Substitutions in a minibinder against an actinomycete TetR/AcrR family regulator

The binder covered a largely helical surface on the C-terminal domain of a TetR/AcrR family transcriptional regulator from Actinomycetes. This surface included a loop and its flanking helices, along with a further helical stretch, and mixed hydrophobic with charged side chains. The binder itself had 70 residues in three helices. All structures and binding effects here were computed predictions, and none was measured.

Target sequence: MAQAAMEPHAAEPLPQPGEDWHTWFLENTPSFRRTLLARRDGARLHAGSRPTADLDRIRCKMDFLVASGVPERPAQMAMLASGRFTVGCVLEEQAETGAGDTAELPPGVPEIDHESASEAGLALITGGLARQLNAR

Starting binder: SSPRSVLEALGREFESYDDMIDFIYEAAEEAYDDYLELEEELEEEPSPELEEERDEAIAFVVDAKAFFHF

Co-folded model of the target and the binder:
């Protein structure tokens, strides 16, 4: 079940040599988010399932980042951070949808545009990595 | 020794990130098996200590999958 739910993201092309890593990173994350959103409770199902994975895909992504000049440790941390952030964003968004048509935000709580918030956070992560590389 | 978190695992020294990926995957499978056992124990007898262990185990799995499936 959880493995099948990730098939749309797992079917996306792996990054190609020479491709811009910053652009790829920004495009890869929306694919993951869309895949989790494609099913009702998709993020919760992802979180609660056996950790089956195609490890060759993560190896290829790490190979690509390293070949692009991103050091291993920053690349590992950025991938974990981006993955965590994306799962958390979808969990929150789907919890709001599950709370349904009758949920009103408490007074003083701003309404969240979940897509914009996800994009902003990922831009901060990716931008932070890019700044680390430029400071070298 | 077994890592308590994905962040701890990423902080260890490996000969290559391929070895790191394999290590985290194996640790995540073990954590998931622990999670399932703890869930059964908690259905029989609730315990704050077991709840904390269960939560730690599944948190490892969630982080590992977030890393692998990104």
């Amino acid at each position: 079940m959880a493995q099948a739910a990730m098939e749309p993201h797992a079917a996306e092309p792996l990054p190609q040599p020479g491709e811009d890593w910053h652009t790829w990173f920004l495009e890869n994350t929306p694919s993951f988010r869309r895949t989790l959103l494609a099913r009702r409770d998709g993020a919760r199902l992802h979180a609660g399932s056996r950790p089956t994975a195609d490890l060759d895909r993560i190896r290829c992504k790490m190979d690509f980042l390293v070949a692009s000049g991103v050091p291993e440790r920053p690349a590992q941390m950025a991938m974990l951070a981006s993955g965590r952030f994306t799962v958390g964003c979808v969990l929150e968004e789907q919890a709001e949808t599950g709370a349904g048509d009758t949920a009103e935000l408490p007074p003083g709580v701003p309404e969240i545009d979940h897509e914009s918030a996800s994009e902003a956070g990922l831009a901060l992560i990716t931008g932070g990595l890019a700044r680390q590389l430029n400071a070298r | 020794s077994s890592p308590r978190s994905v962040l701890e695992a990423l902080g260890r020294e490996f000969e290559s990130y391929d070895d790191m990926i394999d290590f985290i995957y194996e640790a995540a499978e073990e954590a998931y098996d622990d999670y399932l056992e703890l869930e059964e124990e908690l259905e029989e007898e609730p315990s704050p200590e077991l709840e904390e262990e269960r939560d730690e185990a599944i948190a490892f799995v969630v982080d590992a999958k977030a890393f692998f499936h990104f």

Each step was compared with the parent, meaning the best design up to that point. Substitutions always refer to the binder.

1. A66I replaced an alanine in the binder's third helix that rested on target Gly83. The predicted effect was neutral, and the parent was kept. Isoleucine also reached target Leu80, Arg84 and Val87, but the binder's first helix lost contacts with Leu80 and Arg84, so one set of contacts may simply have displaced another.

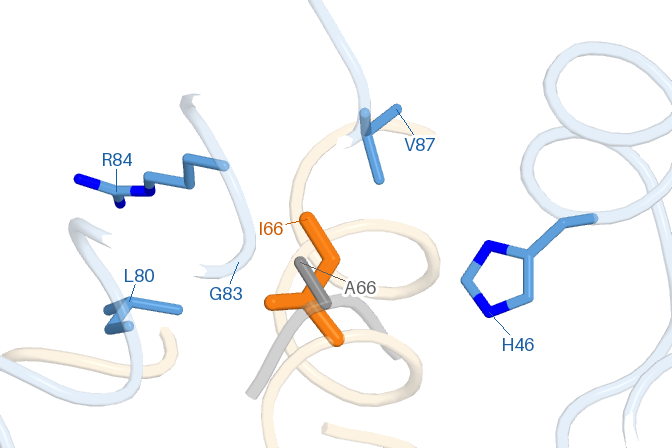
A66I is shown with target His46, Leu80, Gly83, Arg84 and Val87, with the old side chain gray, the new one orange and target residues blue. Here and below, any dashes link polar atoms that lie close in one sampled model; only those that persist from model to model count as bonds in the text.

2. V6A/I21E changed a first-helix valine touching target Leu80 and a second-helix isoleucine lying against target Leu55, Ile58 and Arg59. The pair was expected to hurt and was dropped. Both new residues only grazed those partners. Alanine was probably too short and glutamate too polar for these largely hydrophobic contacts, though their separate costs were unknown.

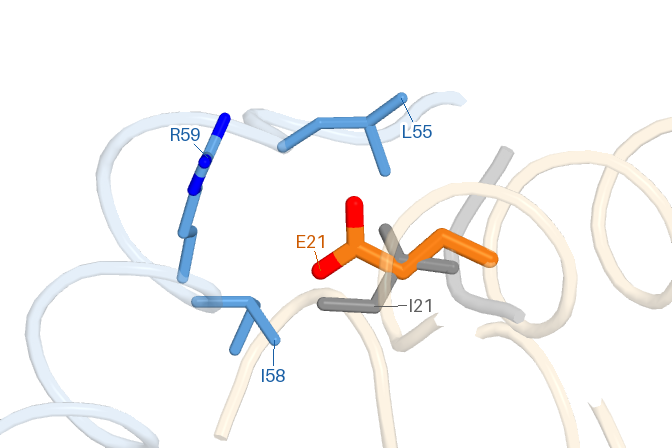
I21E is shown with target Leu55, Ile58 and Arg59.

3. F68S/F70W altered the binder's C-terminal end. Phe68 lay on target Ala53 and Leu55. Phe70 nestled among target Phe25, Thr29, Met79, Ser82 and Gly83, with backbone hydrogen bonds to His9, Asn28 and Lys61. The result was a large predicted loss, and the parent stayed. The variant could not be placed reliably on the target. Serine may have given up a useful hydrophobic contact, tryptophan may have been too bulky, or both.

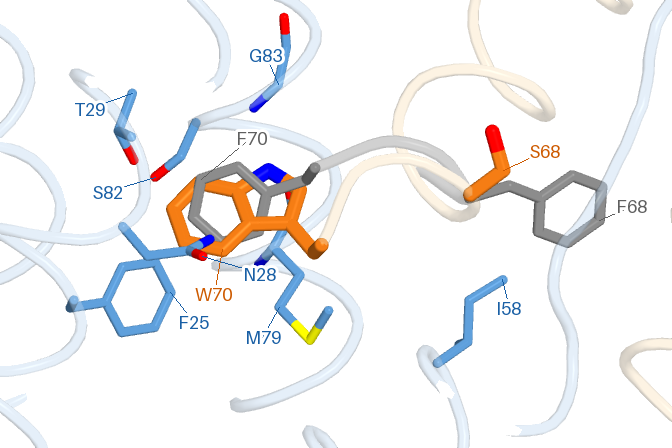
F68S/F70W is shown with target Phe25, Asn28, Thr29, Ile58, Met79, Ser82 and Gly83.

4. R12Q/D18P changed a loop arginine that brushed target Arg73 and a second-helix aspartate that formed a salt bridge with target Arg59. The variant was level with the parent by the score and was not retained. Gln12 made no stable contact, and Pro18 touched Arg59 without the charge pairing. That salt bridge seemed dispensable, perhaps because binder Asp22 also paired with Arg59.

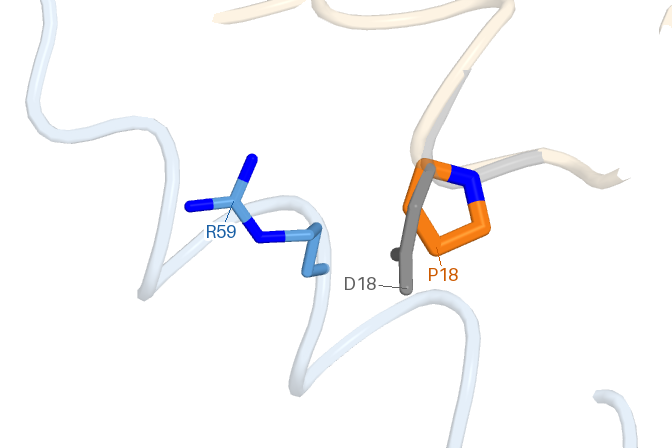
D18P is shown with target Arg59.

5. A28R/V62T replaced a second-helix alanine against target Pro51 and a third-helix valine against target Ala47. The predicted effect was strongly negative, so neither was kept. No dependable binding arrangement emerged. A long, charged arginine may not have fitted against the proline, while threonine put a hydroxyl into a nonpolar contact. Either could have been responsible.

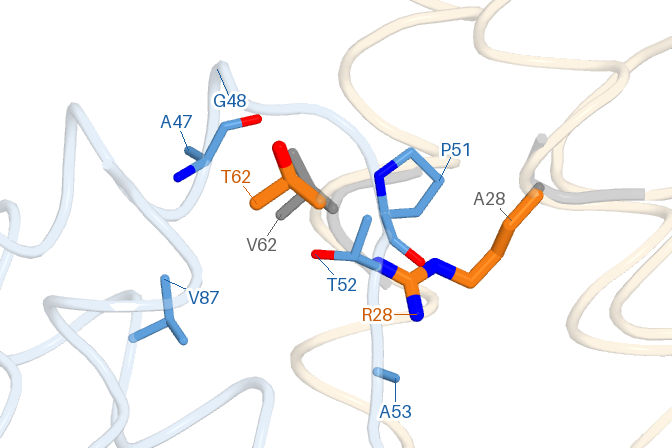
A28R/V62T is shown laid onto the earlier design's pose, with target Ala47, Gly48, Pro51, Thr52, Ala53 and Val87.

6. A28G removed the methyl group with which binder Ala28 touched target Pro51. This was expected to make little difference, and the parent stood. Glycine hardly reached the proline, while binder Lys65 gained a hydrogen bond to the backbone of target Arg50. The methyl contact apparently contributed little.

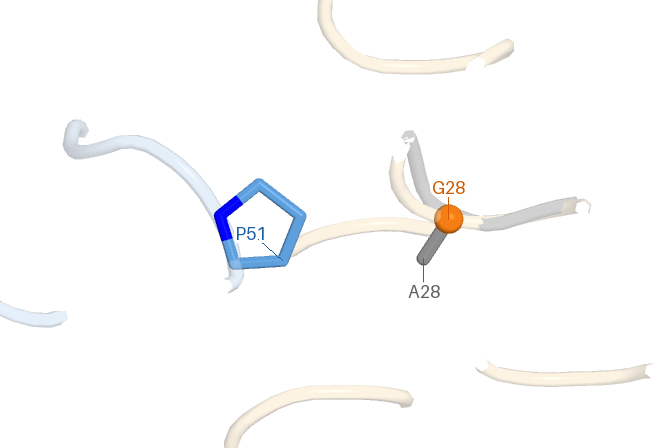
A28G is shown with target Pro51.

7. L36F changed a second-helix leucine that only skimmed target Arg50. There was no clear predicted gain or loss, and leucine stayed. Phenylalanine found no consistent partner, which suggested that this position lay outside the working interface.

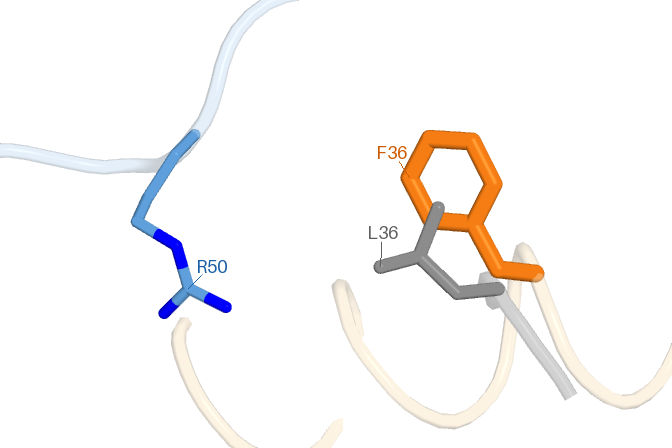
L36F is shown with target Arg50.

8. L10F replaced a first-helix leucine that sat on target Gln76, Met77 and Leu80 and made a backbone hydrogen bond to Arg73. It was expected to help, and the variant became the parent. Phenylalanine kept the same partners and the hydrogen bond. Its broad ring may have covered this patch more fully, although the contacts alone did not explain the gain.

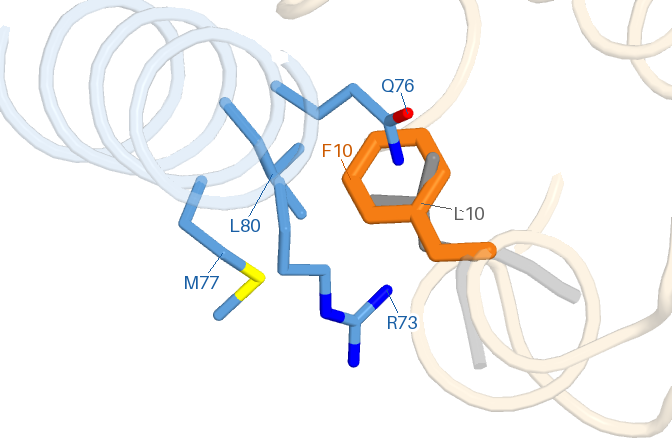
L10F is shown with target Arg73, Gln76, Met77 and Leu80.

9. A28G/K65Y combined the glycine opposite target Pro51 with a change in the third helix. There, binder Lys65 touched target His46 and Pro51 and hydrogen-bonded to the His46 and Ser49 backbones and the Ser49 side chain. The variant was inferior by the score and was set aside. Tyr65 lay along target Ala47, Ser49, Arg50 and Pro51 without those bonds, and Gly28 had no lasting contact. Since A28G alone had been neutral in the earlier parent, losing the lysine was the likelier cause.

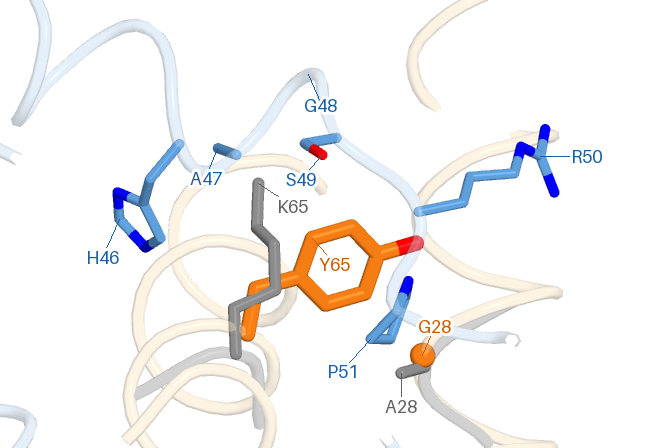
A28G/K65Y is shown with target His46, Ala47, Gly48, Ser49, Arg50 and Pro51.

10. F67V/F68L shrank two third-helix aromatics. Phe67 contacted target Ile58, Met79 and Leu80, and Phe68 contacted Ala53 and Leu55. A predicted loss followed, leaving the parent in place. Val67 retained only Leu80, and Leu68 made glancing contact with Leu55 and Ile58. The pair probably left the hydrophobic center underfilled, though neither change was tested alone.

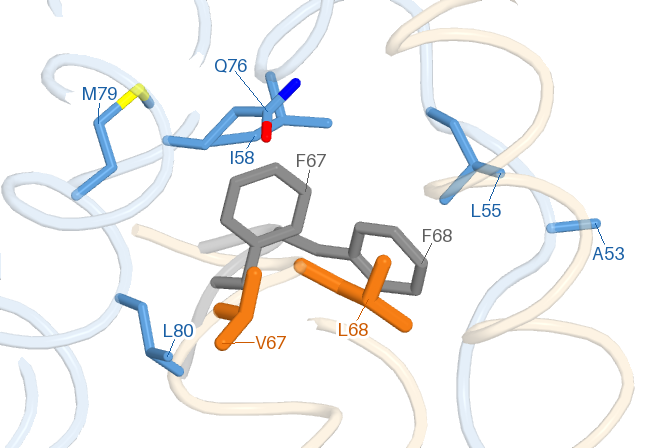
F67V/F68L is shown with target Ala53, Leu55, Ile58, Gln76, Met79 and Leu80.

11. A28W/E29Y put aromatics at adjacent second-helix positions, where Ala28 rested on target Pro51 and Glu29 just reached it. This was expected to hurt badly and was discarded. The prediction gave no trustworthy complex. Together with steps 5 and 6, it suggested little room at position 28, although both large residues tried there came with a second substitution.

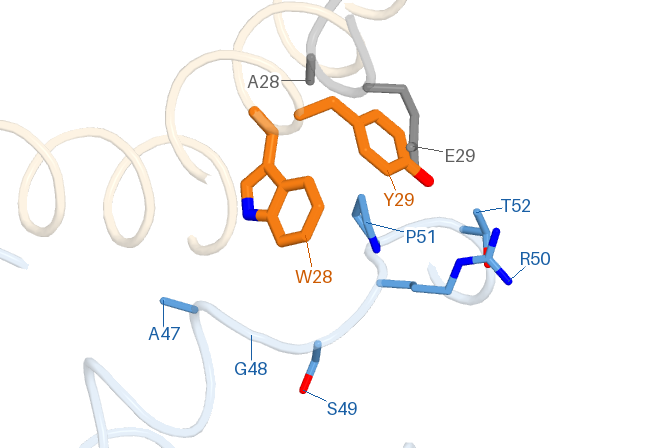
A28W/E29Y is shown with target Ala47, Gly48, Ser49, Arg50, Pro51 and Thr52.

12. L7G/Y17V changed a first-helix leucine on target Met77 and Leu80, along with a second-helix tyrosine. That tyrosine touched target Met62, Asp63, Val66 and Glu72 and hydrogen-bonded to Asp63. The variant was far inferior by the score, and the parent remained. Gly7 lost its hold on the target. Val17 touched target Arg59, Met62 and Glu72 and made a backbone hydrogen bond to Glu72, but no longer reached Asp63 or Val66. The salt bridge from binder Asp22 to target Arg59 also disappeared. Weakening two sites probably added up, and glycine may have loosened the helix.

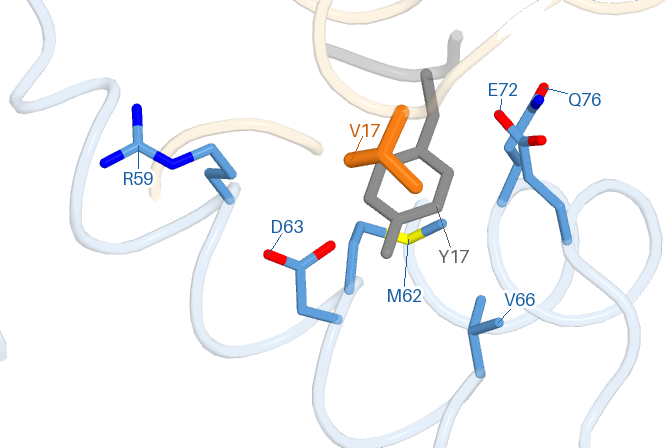
Y17V is shown with target Arg59, Met62, Asp63, Val66, Glu72 and Gln76.

13. V6I/Y17R enlarged the valine on target Leu80 and replaced the tyrosine spanning target Met62, Asp63, Val66 and Glu72. The predicted effect was positive, and both were carried forward. Ile6 still touched Leu80. Arg17 kept contact with Met62, Val66 and Glu72 while forming salt bridges to target Asp63 and Glu72. A long cation plausibly suited this hydrophobic patch with acidic edges, but the isoleucine may have contributed too.

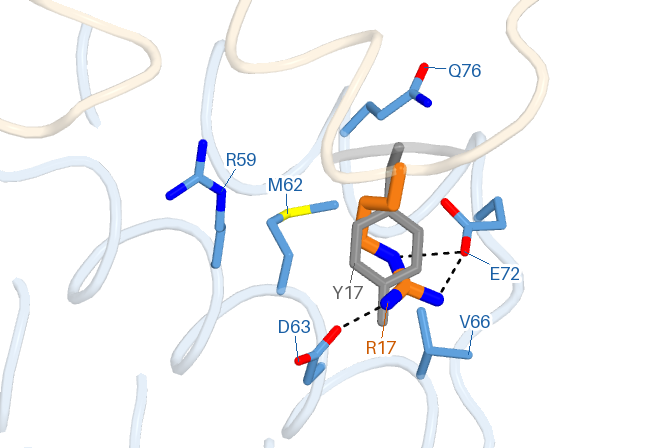
Y17R is shown with target Arg59, Met62, Asp63, Val66, Glu72 and Gln76.

14. K65R kept the charge of the binder lysine that hydrogen-bonded to target His46 and Ser49. It produced a predicted loss, so lysine stayed. Arginine bonded to the His46 and Arg50 backbones and touched Ser49 without bonding to it. Binder Tyr32 also lost its hydrogen bond to the target Gly48 backbone. Lysine's compact amino group probably fitted this loop better than either guanidinium or a tyrosine ring.

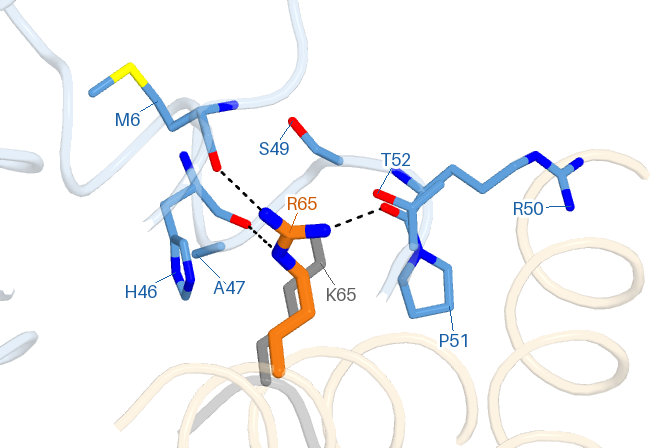
K65R is shown with target Met6, His46, Ala47, Ser49, Arg50, Pro51 and Thr52.

15. R17E/F70Y reversed the charge paired with target Asp63 and Glu72 and added a hydroxyl to the binder's terminal phenylalanine. In this parent, Phe70 had shifted to touch target Ala53, with a backbone hydrogen bond to His46. The predicted effect was severely negative, and the pair was dropped. No convincing bound structure was obtained. Repulsion between Glu17 and the two target acids was a likely cause, though a cost from the tyrosine could not be excluded.

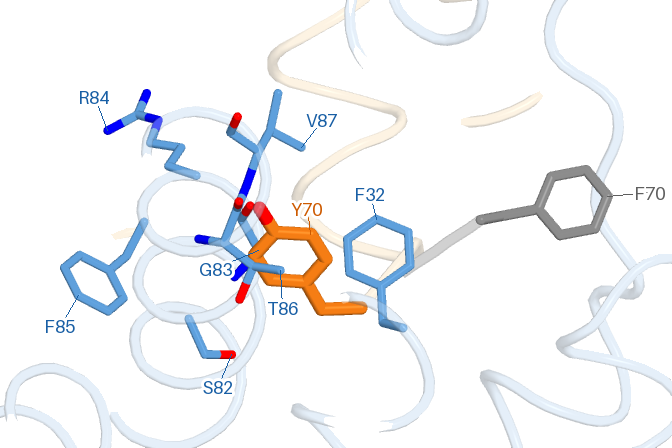
F70Y is shown laid onto the earlier design's pose, with target Phe32, Ser82, Gly83, Arg84, Phe85, Thr86 and Val87.

16. F68I/F70S replaced binder Phe68, then on target Ala53, Leu55 and Ile58, and Phe70, which contacted target Ala53 and His46. The variant was superior by the score and became the parent. Ile68 kept the Leu55 contact. Ser70 hydrogen-bonded to the target Met79 backbone and, through its own backbone, to His9 and Asn28. A small polar terminus may have settled more readily than an aromatic one while isoleucine preserved hydrophobic contact, but the two effects were not separated.

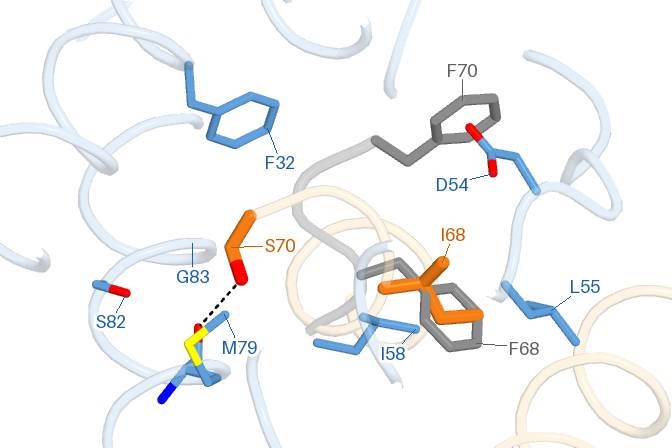
F68I/F70S is shown with the old binder laid onto the new pose, alongside target Phe32, Asp54, Leu55, Ile58, Met79, Ser82 and Gly83.

The best design overall was V6I/L10F/Y17R/F68I/F70S. It was far superior to the starting binder by the score, and its interface was predicted with confidence.

Final binder: SSPRSILEAFGREFESRDDMIDFIYEAAEEAYDDYLELEEELEEEPSPELEEERDEAIAFVVDAKAFIHS

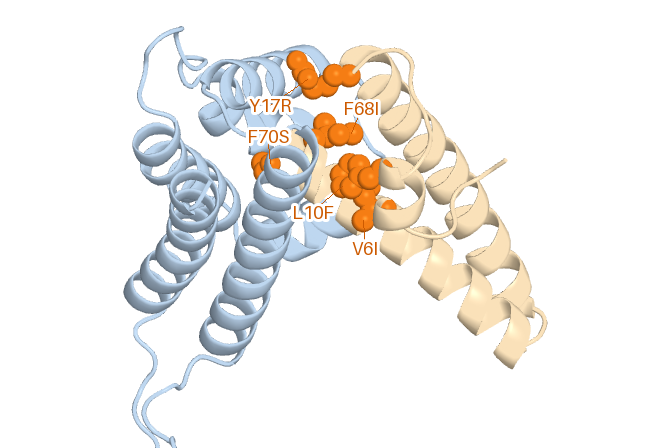
The whole final complex is shown with the target pale blue, the binder pale orange and the side chains that differ from the start as orange spheres.

The predictions favored hydrophobic cover over two target patches. Binder Ile6, Leu7 and Phe10 covered the one around target Met77 and Leu80, with the aromatic at 10 the only gain traced to a single substitution. Binder Ile21, Phe67 and Ile68 covered the one around target Leu55 and Ile58. Polar positions called for specific side chains: arginine at 17 between target Asp63 and Glu72, and lysine at 65 to hydrogen-bond with target His46 and Ser49. A small residue at 28 suited target Pro51, and serine at 70 was favored together with isoleucine at 68.

Extra bulk at binder positions 36 and 66 brought no predicted benefit. The predictions argued against replacing Lys65 and, on the evidence of paired substitutions only, against acids at 17 or 21, large residues at 28, bigger aromatics at 70, and trimming the hydrophobic side chains at 6, 7 and 67.